Mutations in a minibinder against a cupin domain protein

A surface of small hydrophobic side chains, exposed backbone and scattered charges poses a mixed problem: a binder has to cover the nonpolar parts without stranding polar groups away from water. Such a site, built from strands, loops and a short helical stretch, was the object of this work on the (S)-ureidoglycine aminohydrolase cupin domain-containing protein.

Target sequence: MNIQDVVDFSQDTTAPERYRPDPAKVLKGDPEQAVYNHYNSPCGQMSAGVWEGEVGQWLVNYTEHEYCEIVQGVSVLRDADGNAKTLRVGDRFVIPAGFKGTWEVLEPCRKIYVVFEQKA

Starting binder, 73 residues: GPNFAVNTLAQAKALLEAGPEGLTSEEIEEALDVFRKRVYELHVKEGLTEEEQQTYEVVQQLIREYVAELKAR

In silico complex, binder last:
Amino acid sequence: MNIQDVVDFSQDTTAPERYRPDPAKVLKGDPEQAVYNHYNSPCGQMSAGVWEGEVGQWLVNYTEHEYCEIVQGVSVLRDADGNAKTLRVGDRFVIPAGFKGTWEVLEPCRKIYVVFEQKA
Amino acid sequence: GPNFAVNTLAQAKALLEAGPEGLTSEEIEEALDVFRKRVYELHVKEGLTEEEQQTYEVVQQLIREYVAELKAR
Repeated sequence: MNIQDVVDFSQDTTAPERYRPDPAKVLKGDPEQAVYNHYNSPCGQMSAGVWEGEVGQWLVNYTEHEYCEIVQGVSVLRDADGNAKTLRVGDRFVIPAGFKGTWEVLEPCRKIYVVFEQKA
Repeated sequence: GPNFAVNTLAQAKALLEAGPEGLTSEEIEEALDVFRKRVYELHVKEGLTEEEQQTYEVVQQLIREYVAELKAR
């Protein structure tokens, strides 16, 4: 492998996948999302890209470990006990597999993500 | 007005069979508030019983059908 195999998000022309969460998972709003998935490892255990979310709130149940960096907007992550973390530009964190709660977007949000899922 | 309680599987199934078509839009919104609260309660609970898991799935389907009815109006 060499330098042309390096995936530069700013130069990748991946078209976004646009979607809304299942209506049954939405608590507030009509939060359209877009994902620019720039990289998948050959083994399928790791992916990386950019996520965008509109204002709303929905149920989450993470089955993968997700590194996140917020690059635009404001969100709030809440756990099953009601504890909240407000997420702002520059925040960097990992949501571990097994996390349940809600994600709420207060101002249209963009995050860089890396996801790891153990397959076997 | 109508009773939208979904505390038990039987209650949730009865509402699913009845459907939202005969309800006003205001009644559908009231029902959705109850359903969303119940879905959240079950979502965050550890170790659902079989009945609770079935109730969760039925209430999720209620939300999909009630939202679809509002969008069709």

All structures and outcomes here were predicted by a structural model, and none was checked by experiment. The binder met the target through its second and third helices. Each step mutated the parent sequence, meaning the best design up to that point.

Step 1 changed binder Tyr40 to Phe, Tyr56 to Arg and Arg64 to Pro. Predicted affinity was far lower, and the parent was kept. Tyr40 had rested on target Thr102, Tyr56 had grazed Leu59, and Arg64 had formed a salt bridge with Asp22 while touching Ala24. The variant could not be placed reliably. Proline removed the charge and may have distorted the third helix, though its effect was not isolated.

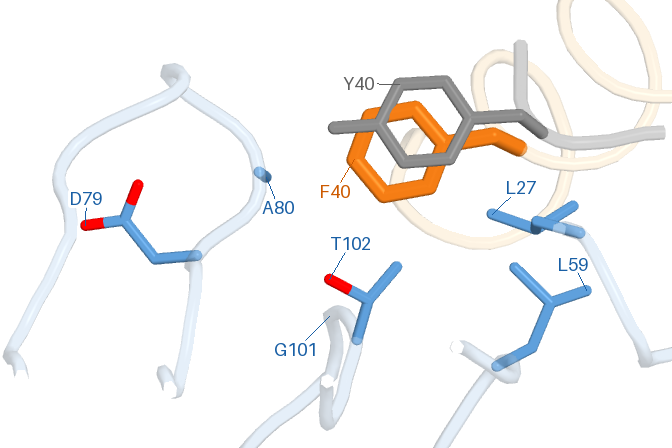
Tyr40 to Phe near target Leu27, Leu59 and Thr102, with the old side chain gray, the new one orange and target residues blue. In every panel, a dashed line is a polar contact in that particular model; the discussion ignores those that don't recur across predictions.

Step 2, Tyr56 to Met, Ile63 to Pro and Val67 to Leu, was far inferior by the score. In the parent, Ile63 and Val67 lay against target Ala24 and Pro23, respectively. No dependable complex emerged, possibly because proline, lacking a backbone amide hydrogen, disrupted the helix bearing those contacts.

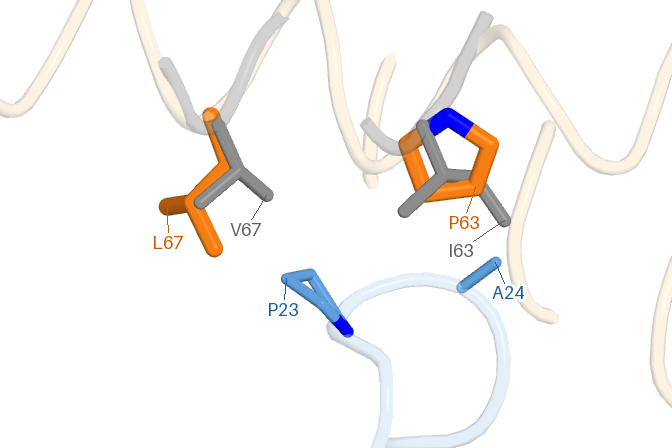
Ile63 to Pro and Val67 to Leu, overlaid on the parent's pose beside target Pro23 and Ala24.

In step 3, His43 to Trp, Ile63 to Trp and Arg64 to Ile were computed to be strongly unfavorable. His43 had sat on target Leu59 and hydrogen-bonded to the backbone of Val60 and Gly101. With the binding mode now uncertain, crowding by the indole rings and loss of the salt bridge were only plausible explanations.

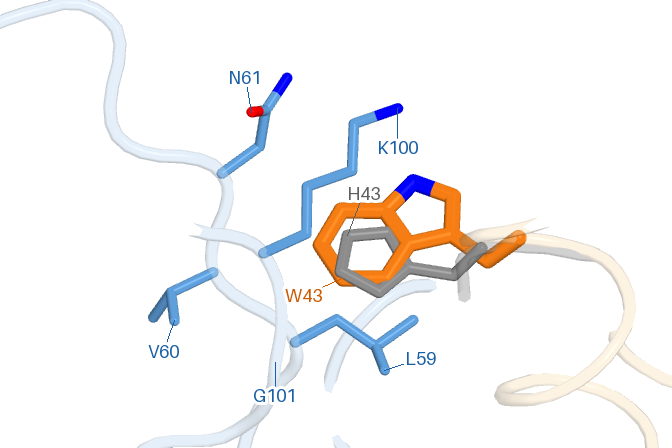
His43 to Trp among target Leu59, Val60 and Gly101.

Step 4 took Arg36 to Asp, Gln60 to Ser and Val67 to Ala, and the variant was expected to be a much weaker binder. Arg36 had donated a hydrogen bond to the backbone of target Val26 and lain along Leu27, roles that a short carboxylate could hardly fill. The other mutations shortened side chains facing target Ala24 and Pro23. The model found no convincing arrangement.

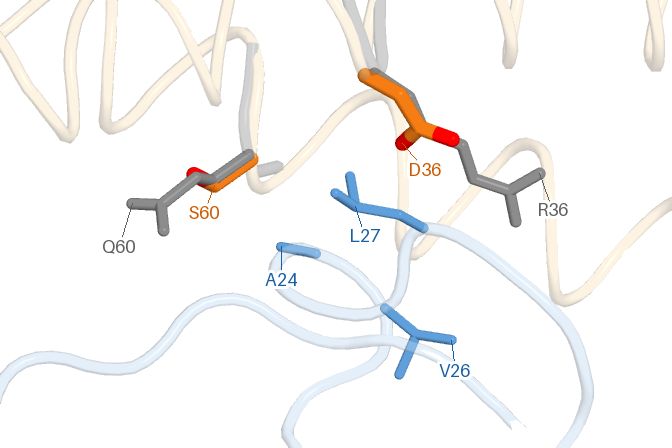
Arg36 to Asp and Gln60 to Ser with target Ala24, Val26 and Leu27.

Step 5, Gln54 to Glu alone, left predicted affinity essentially unchanged. Neither side chain kept a steady contact with the target, which probably explained the indifference to charge. The mutation was not retained.

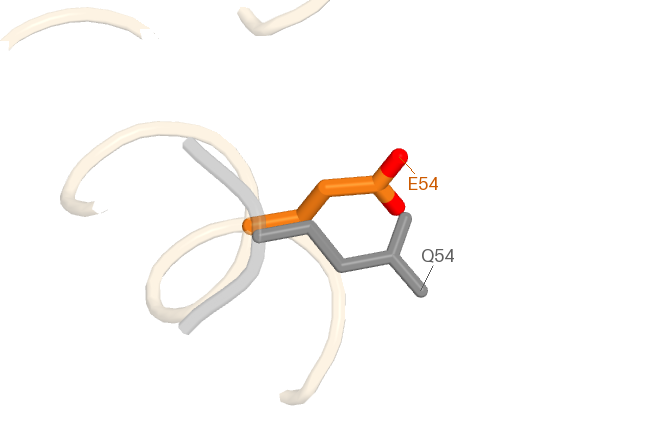
Gln54 to Glu, with no target residue near enough to draw.

Step 6 paired His43 to Lys with Val67 to Phe and proved far inferior by the score. The variant had no trustworthy placement. A flexible, charged lysine may have been a poor substitute for the ring on target Leu59, or phenylalanine may have been too large beside Pro23.

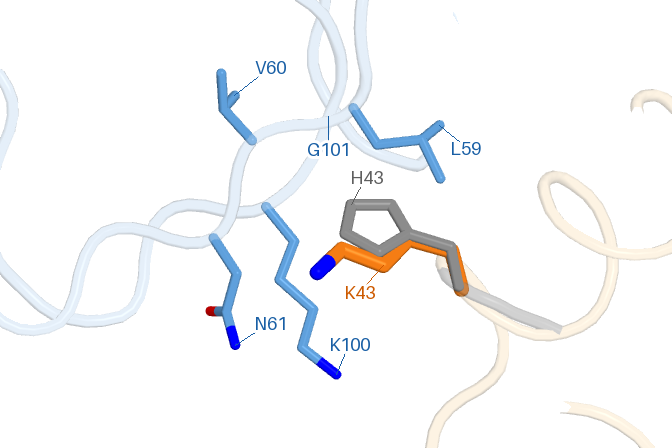
His43 to Lys, overlaid on the parent's pose near target Leu59, Val60 and Gly101.

With Val44 to Ile and Ile63 to Gly in step 7, predicted affinity was lower. Ile44 touched target Ala80 as valine had, and binder His43 gained contact with Asn61, but Gly63 no longer reached Ala24. That lost packing, along with glycine's low helix propensity, seemed the likelier cost. The starting design remained the parent sequence.

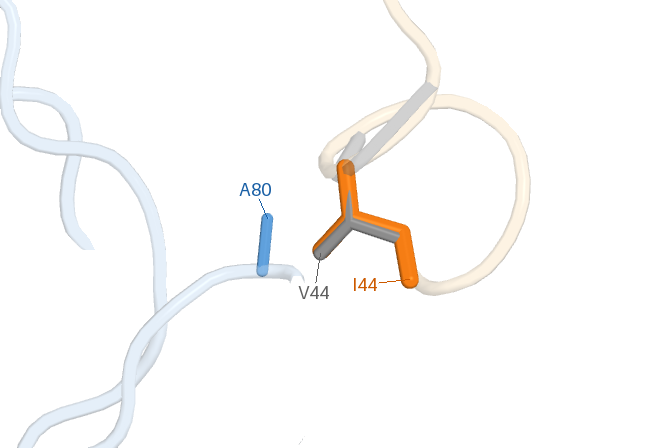
Val44 to Ile beside target Ala80.

Step 8 changed only His43 to Phe, which was computed to be favorable and was carried forward. The hydrogen bonds to target Val60 and Gly101 disappeared. In exchange, the phenyl ring lay against Leu59, Asn61, Lys100 and Gly101, and the residue's backbone hydrogen-bonded to Lys100. Broader packing apparently outweighed the lost polar bonds in this background.

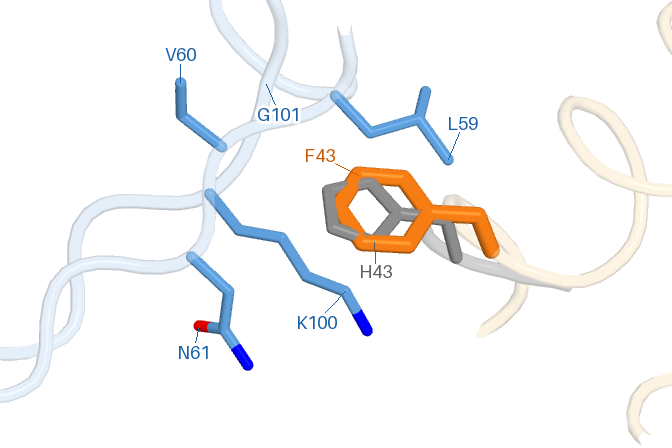
His43 to Phe among target Leu59, Asn61, Lys100 and Gly101.

Step 9 introduced Arg36 to Ile, Arg64 to Lys and Lys71 to Tyr, giving much lower predicted affinity. Lys71 had been near the like charge of target Arg20, but any relief from removing it was insufficient, and the complex became uncertain. Isoleucine could not supply the side-chain hydrogen bond to target Val26, and lysine may have met Asp22 less well than arginine.

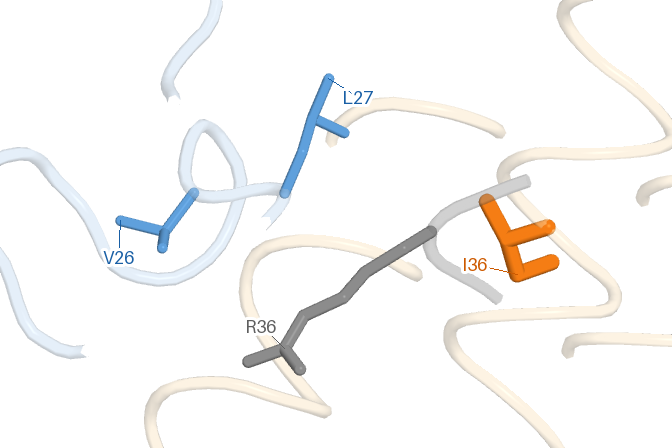
Arg36 to Ile, overlaid on the parent's pose by target Val26 and Leu27.

Step 10, Val44 to Leu with Gln60 to Gly, was superior by the score, and both mutations entered the parent sequence. Leu44 stayed on target Ala80, while Gly60 only brushed Ala24, where glutamine had packed. These contacts did not readily explain the gain.

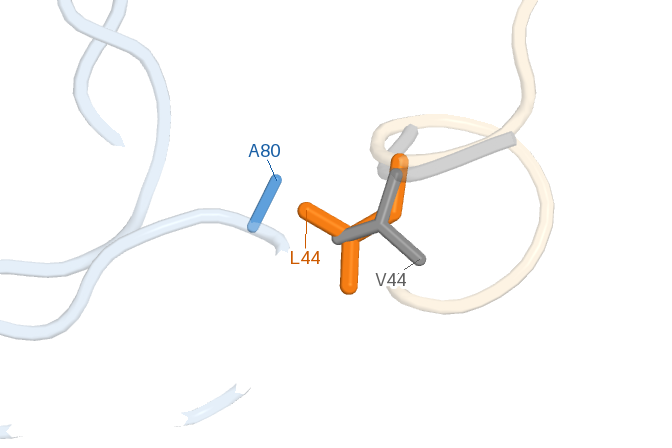
Val44 to Leu next to target Ala80.

Step 11 returned Phe43 to His and Leu44 to Val, and was computed to be about neutral, so the parent stood. His43 recovered its hydrogen bonds to target Val60 and Gly101, Val44 still met Ala80, and binder Tyr40 lost contact with Leu59. This variant differed from the start only by Gly60, suggesting that the glycine was useful and that phenylalanine's advantage depended on its neighbors.

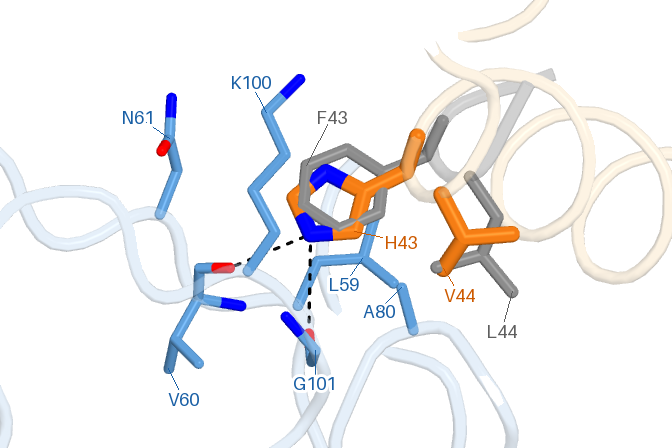
Phe43 to His and Leu44 to Val with target Leu59, Val60, Ala80 and Gly101.

A far weaker binder was expected from step 12's trio of mutations, Arg36 to Glu, Tyr40 to Gln and Ile63 to Thr. Tyr40 had spanned target Leu27, Leu59 and Thr102, and Ile63 had covered Ala24. No reliable complex was obtained. Smaller polar groups may have suited those patches poorly, and glutamate could not replace arginine as a donor to the target backbone.

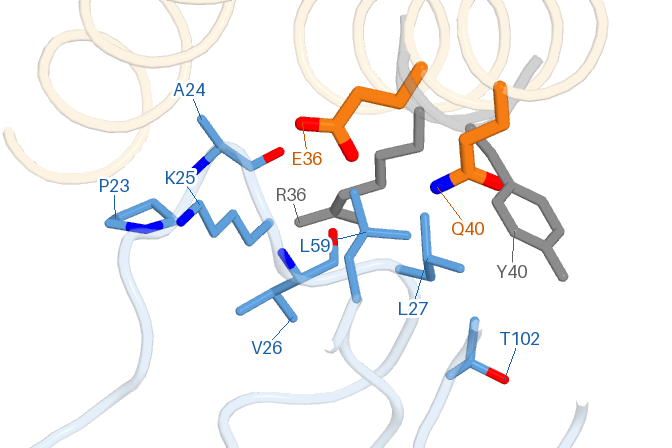
Tyr40 to Gln and Arg36 to Glu, overlaid on the parent's pose near target Val26, Leu27, Leu59 and Thr102.

Step 13 combined Val39 to Ile, Tyr40 to Ala and Gln54 to Glu. Predicted affinity was higher, and all three were kept. Ile39 packed against target Ala24, which valine had only skimmed, while Ala40 held Leu27 but gave up Leu59 and Thr102. Binder Phe43 traded target Gly101 for Val60, and binder Leu44 picked up Gly101. Removing the tyrosine perhaps let the second helix settle differently. Glu54, neutral earlier and still without steady contact, probably added little.

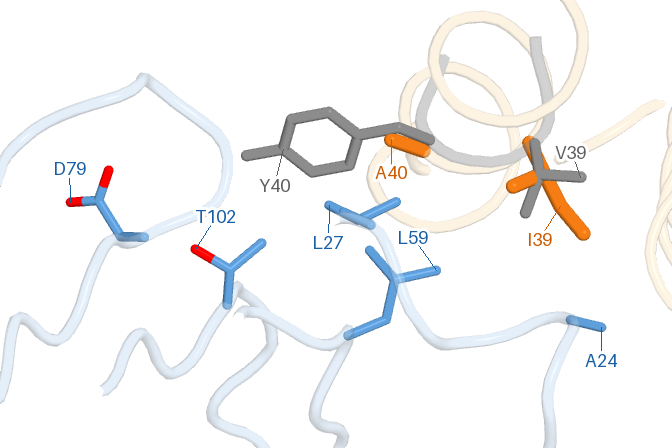
Tyr40 to Ala and Val39 to Ile with target Ala24, Leu27, Leu59 and Thr102.

In step 14, Ile39 to Trp and Ala40 to Val were computed to be highly unfavorable. Both added bulk where the parent already touched target Ala24 and Leu27, and the model could no longer seat the binder with confidence. Overfilling was a reasonable inference.

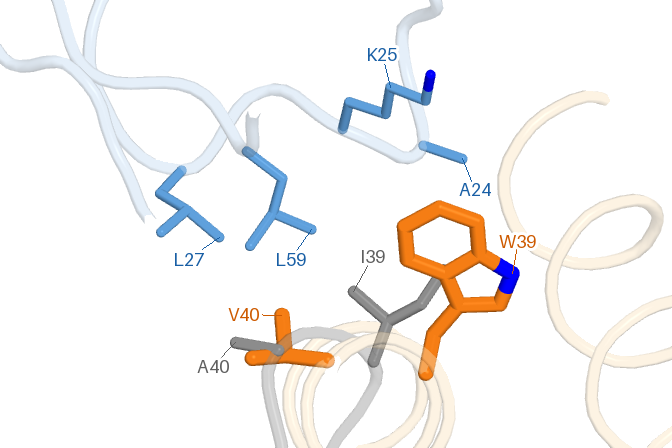
Ile39 to Trp and Ala40 to Val near target Ala24, Lys25 and Leu27.

Step 15 restored Ala40 to Tyr and Phe43 to His, and the result was far inferior by the score. Tyr40 regained target Leu59 and Thr102. His43 bonded to the Val60 and Gly101 backbone but packed only against Leu59, and binder Leu44 lost Gly101. The same pair had been tolerated in step 11, so the penalty probably depended on surrounding binder residues such as Ile39 and Leu44.

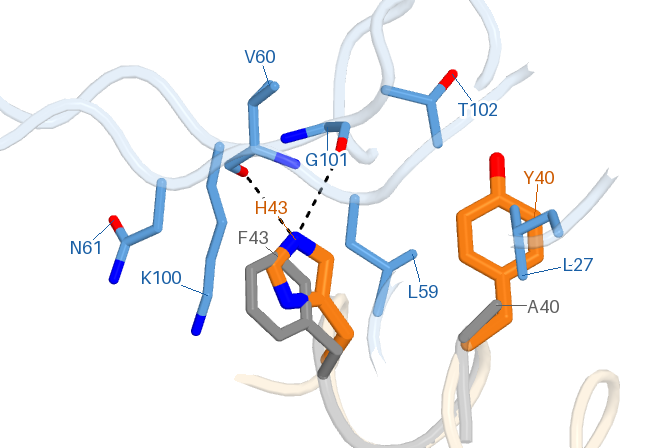
Phe43 to His and Ala40 to Tyr with target Leu27, Leu59, Gly101 and Thr102.

Step 16 changed Ile39 to Phe, Phe43 to Leu and Ile63 to Trp, and predicted affinity was far lower. The bound geometry was unresolved. Large rings at 39 and 63 may have competed for room over target Ala24, while leucine lacked the flat face that had lain on Leu59 and Asn61.

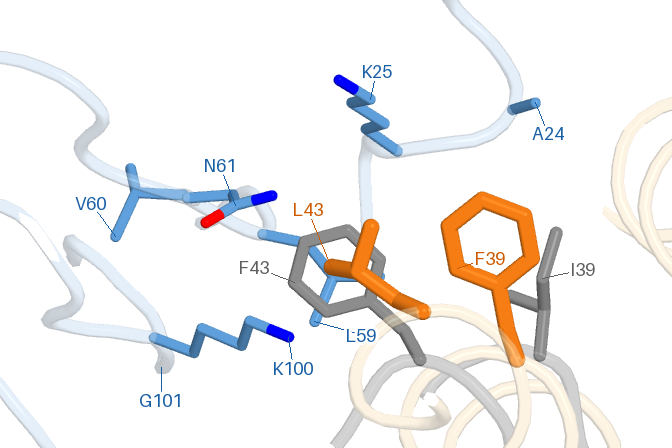
Phe43 to Leu and Ile39 to Phe near target Ala24, Leu59, Asn61 and Lys100.

The best design was that of step 13, with Ile39, Ala40, Phe43, Leu44, Glu54 and Gly60 in place of the starting residues. It was far superior to the start by the score, and its interface was predicted with confidence.

Final sequence: GPNFAVNTLAQAKALLEAGPEGLTSEEIEEALDVFRKRIAELFLKEGLTEEEQETYEVVGQLIREYVAELKAR

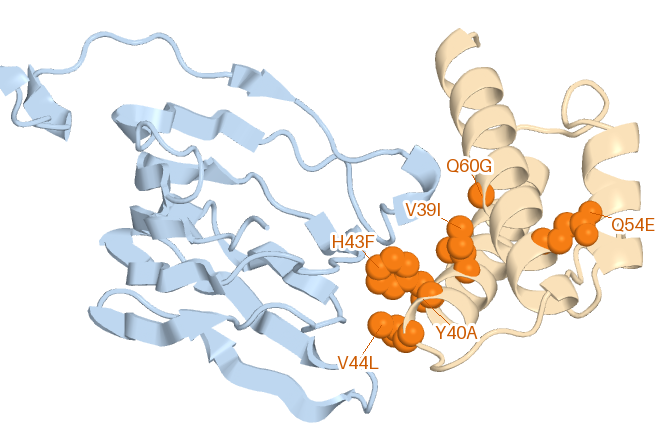
The whole final complex, with the target pale blue, the binder pale orange and side chains that differ from the start as orange spheres.

For this target, the predictions favored a closely fitted hydrophobic face supported by arginines. Binder Phe43 covered target Leu59, Val60, Asn61 and Lys100, with the aliphatic Leu44 against Ala80, Lys100 and Gly101. Histidine served at 43 only in some backgrounds. Medium-sized isoleucines at binder positions 39 and 63 suited target Ala24, alongside small residues at 40 and 60. Binder Arg36 bonded to the target Val26 backbone and lay on Leu27, and Arg64 paired with target Asp22, although neither arginine was mutated alone.

The predictions disfavored variants that replaced those arginines, put proline in the third helix, placed large aromatics at 39 or 63, or reduced Ile63 to a small or polar residue. Each of these cautions came from combined mutations, so the share of any single one remained uncertain.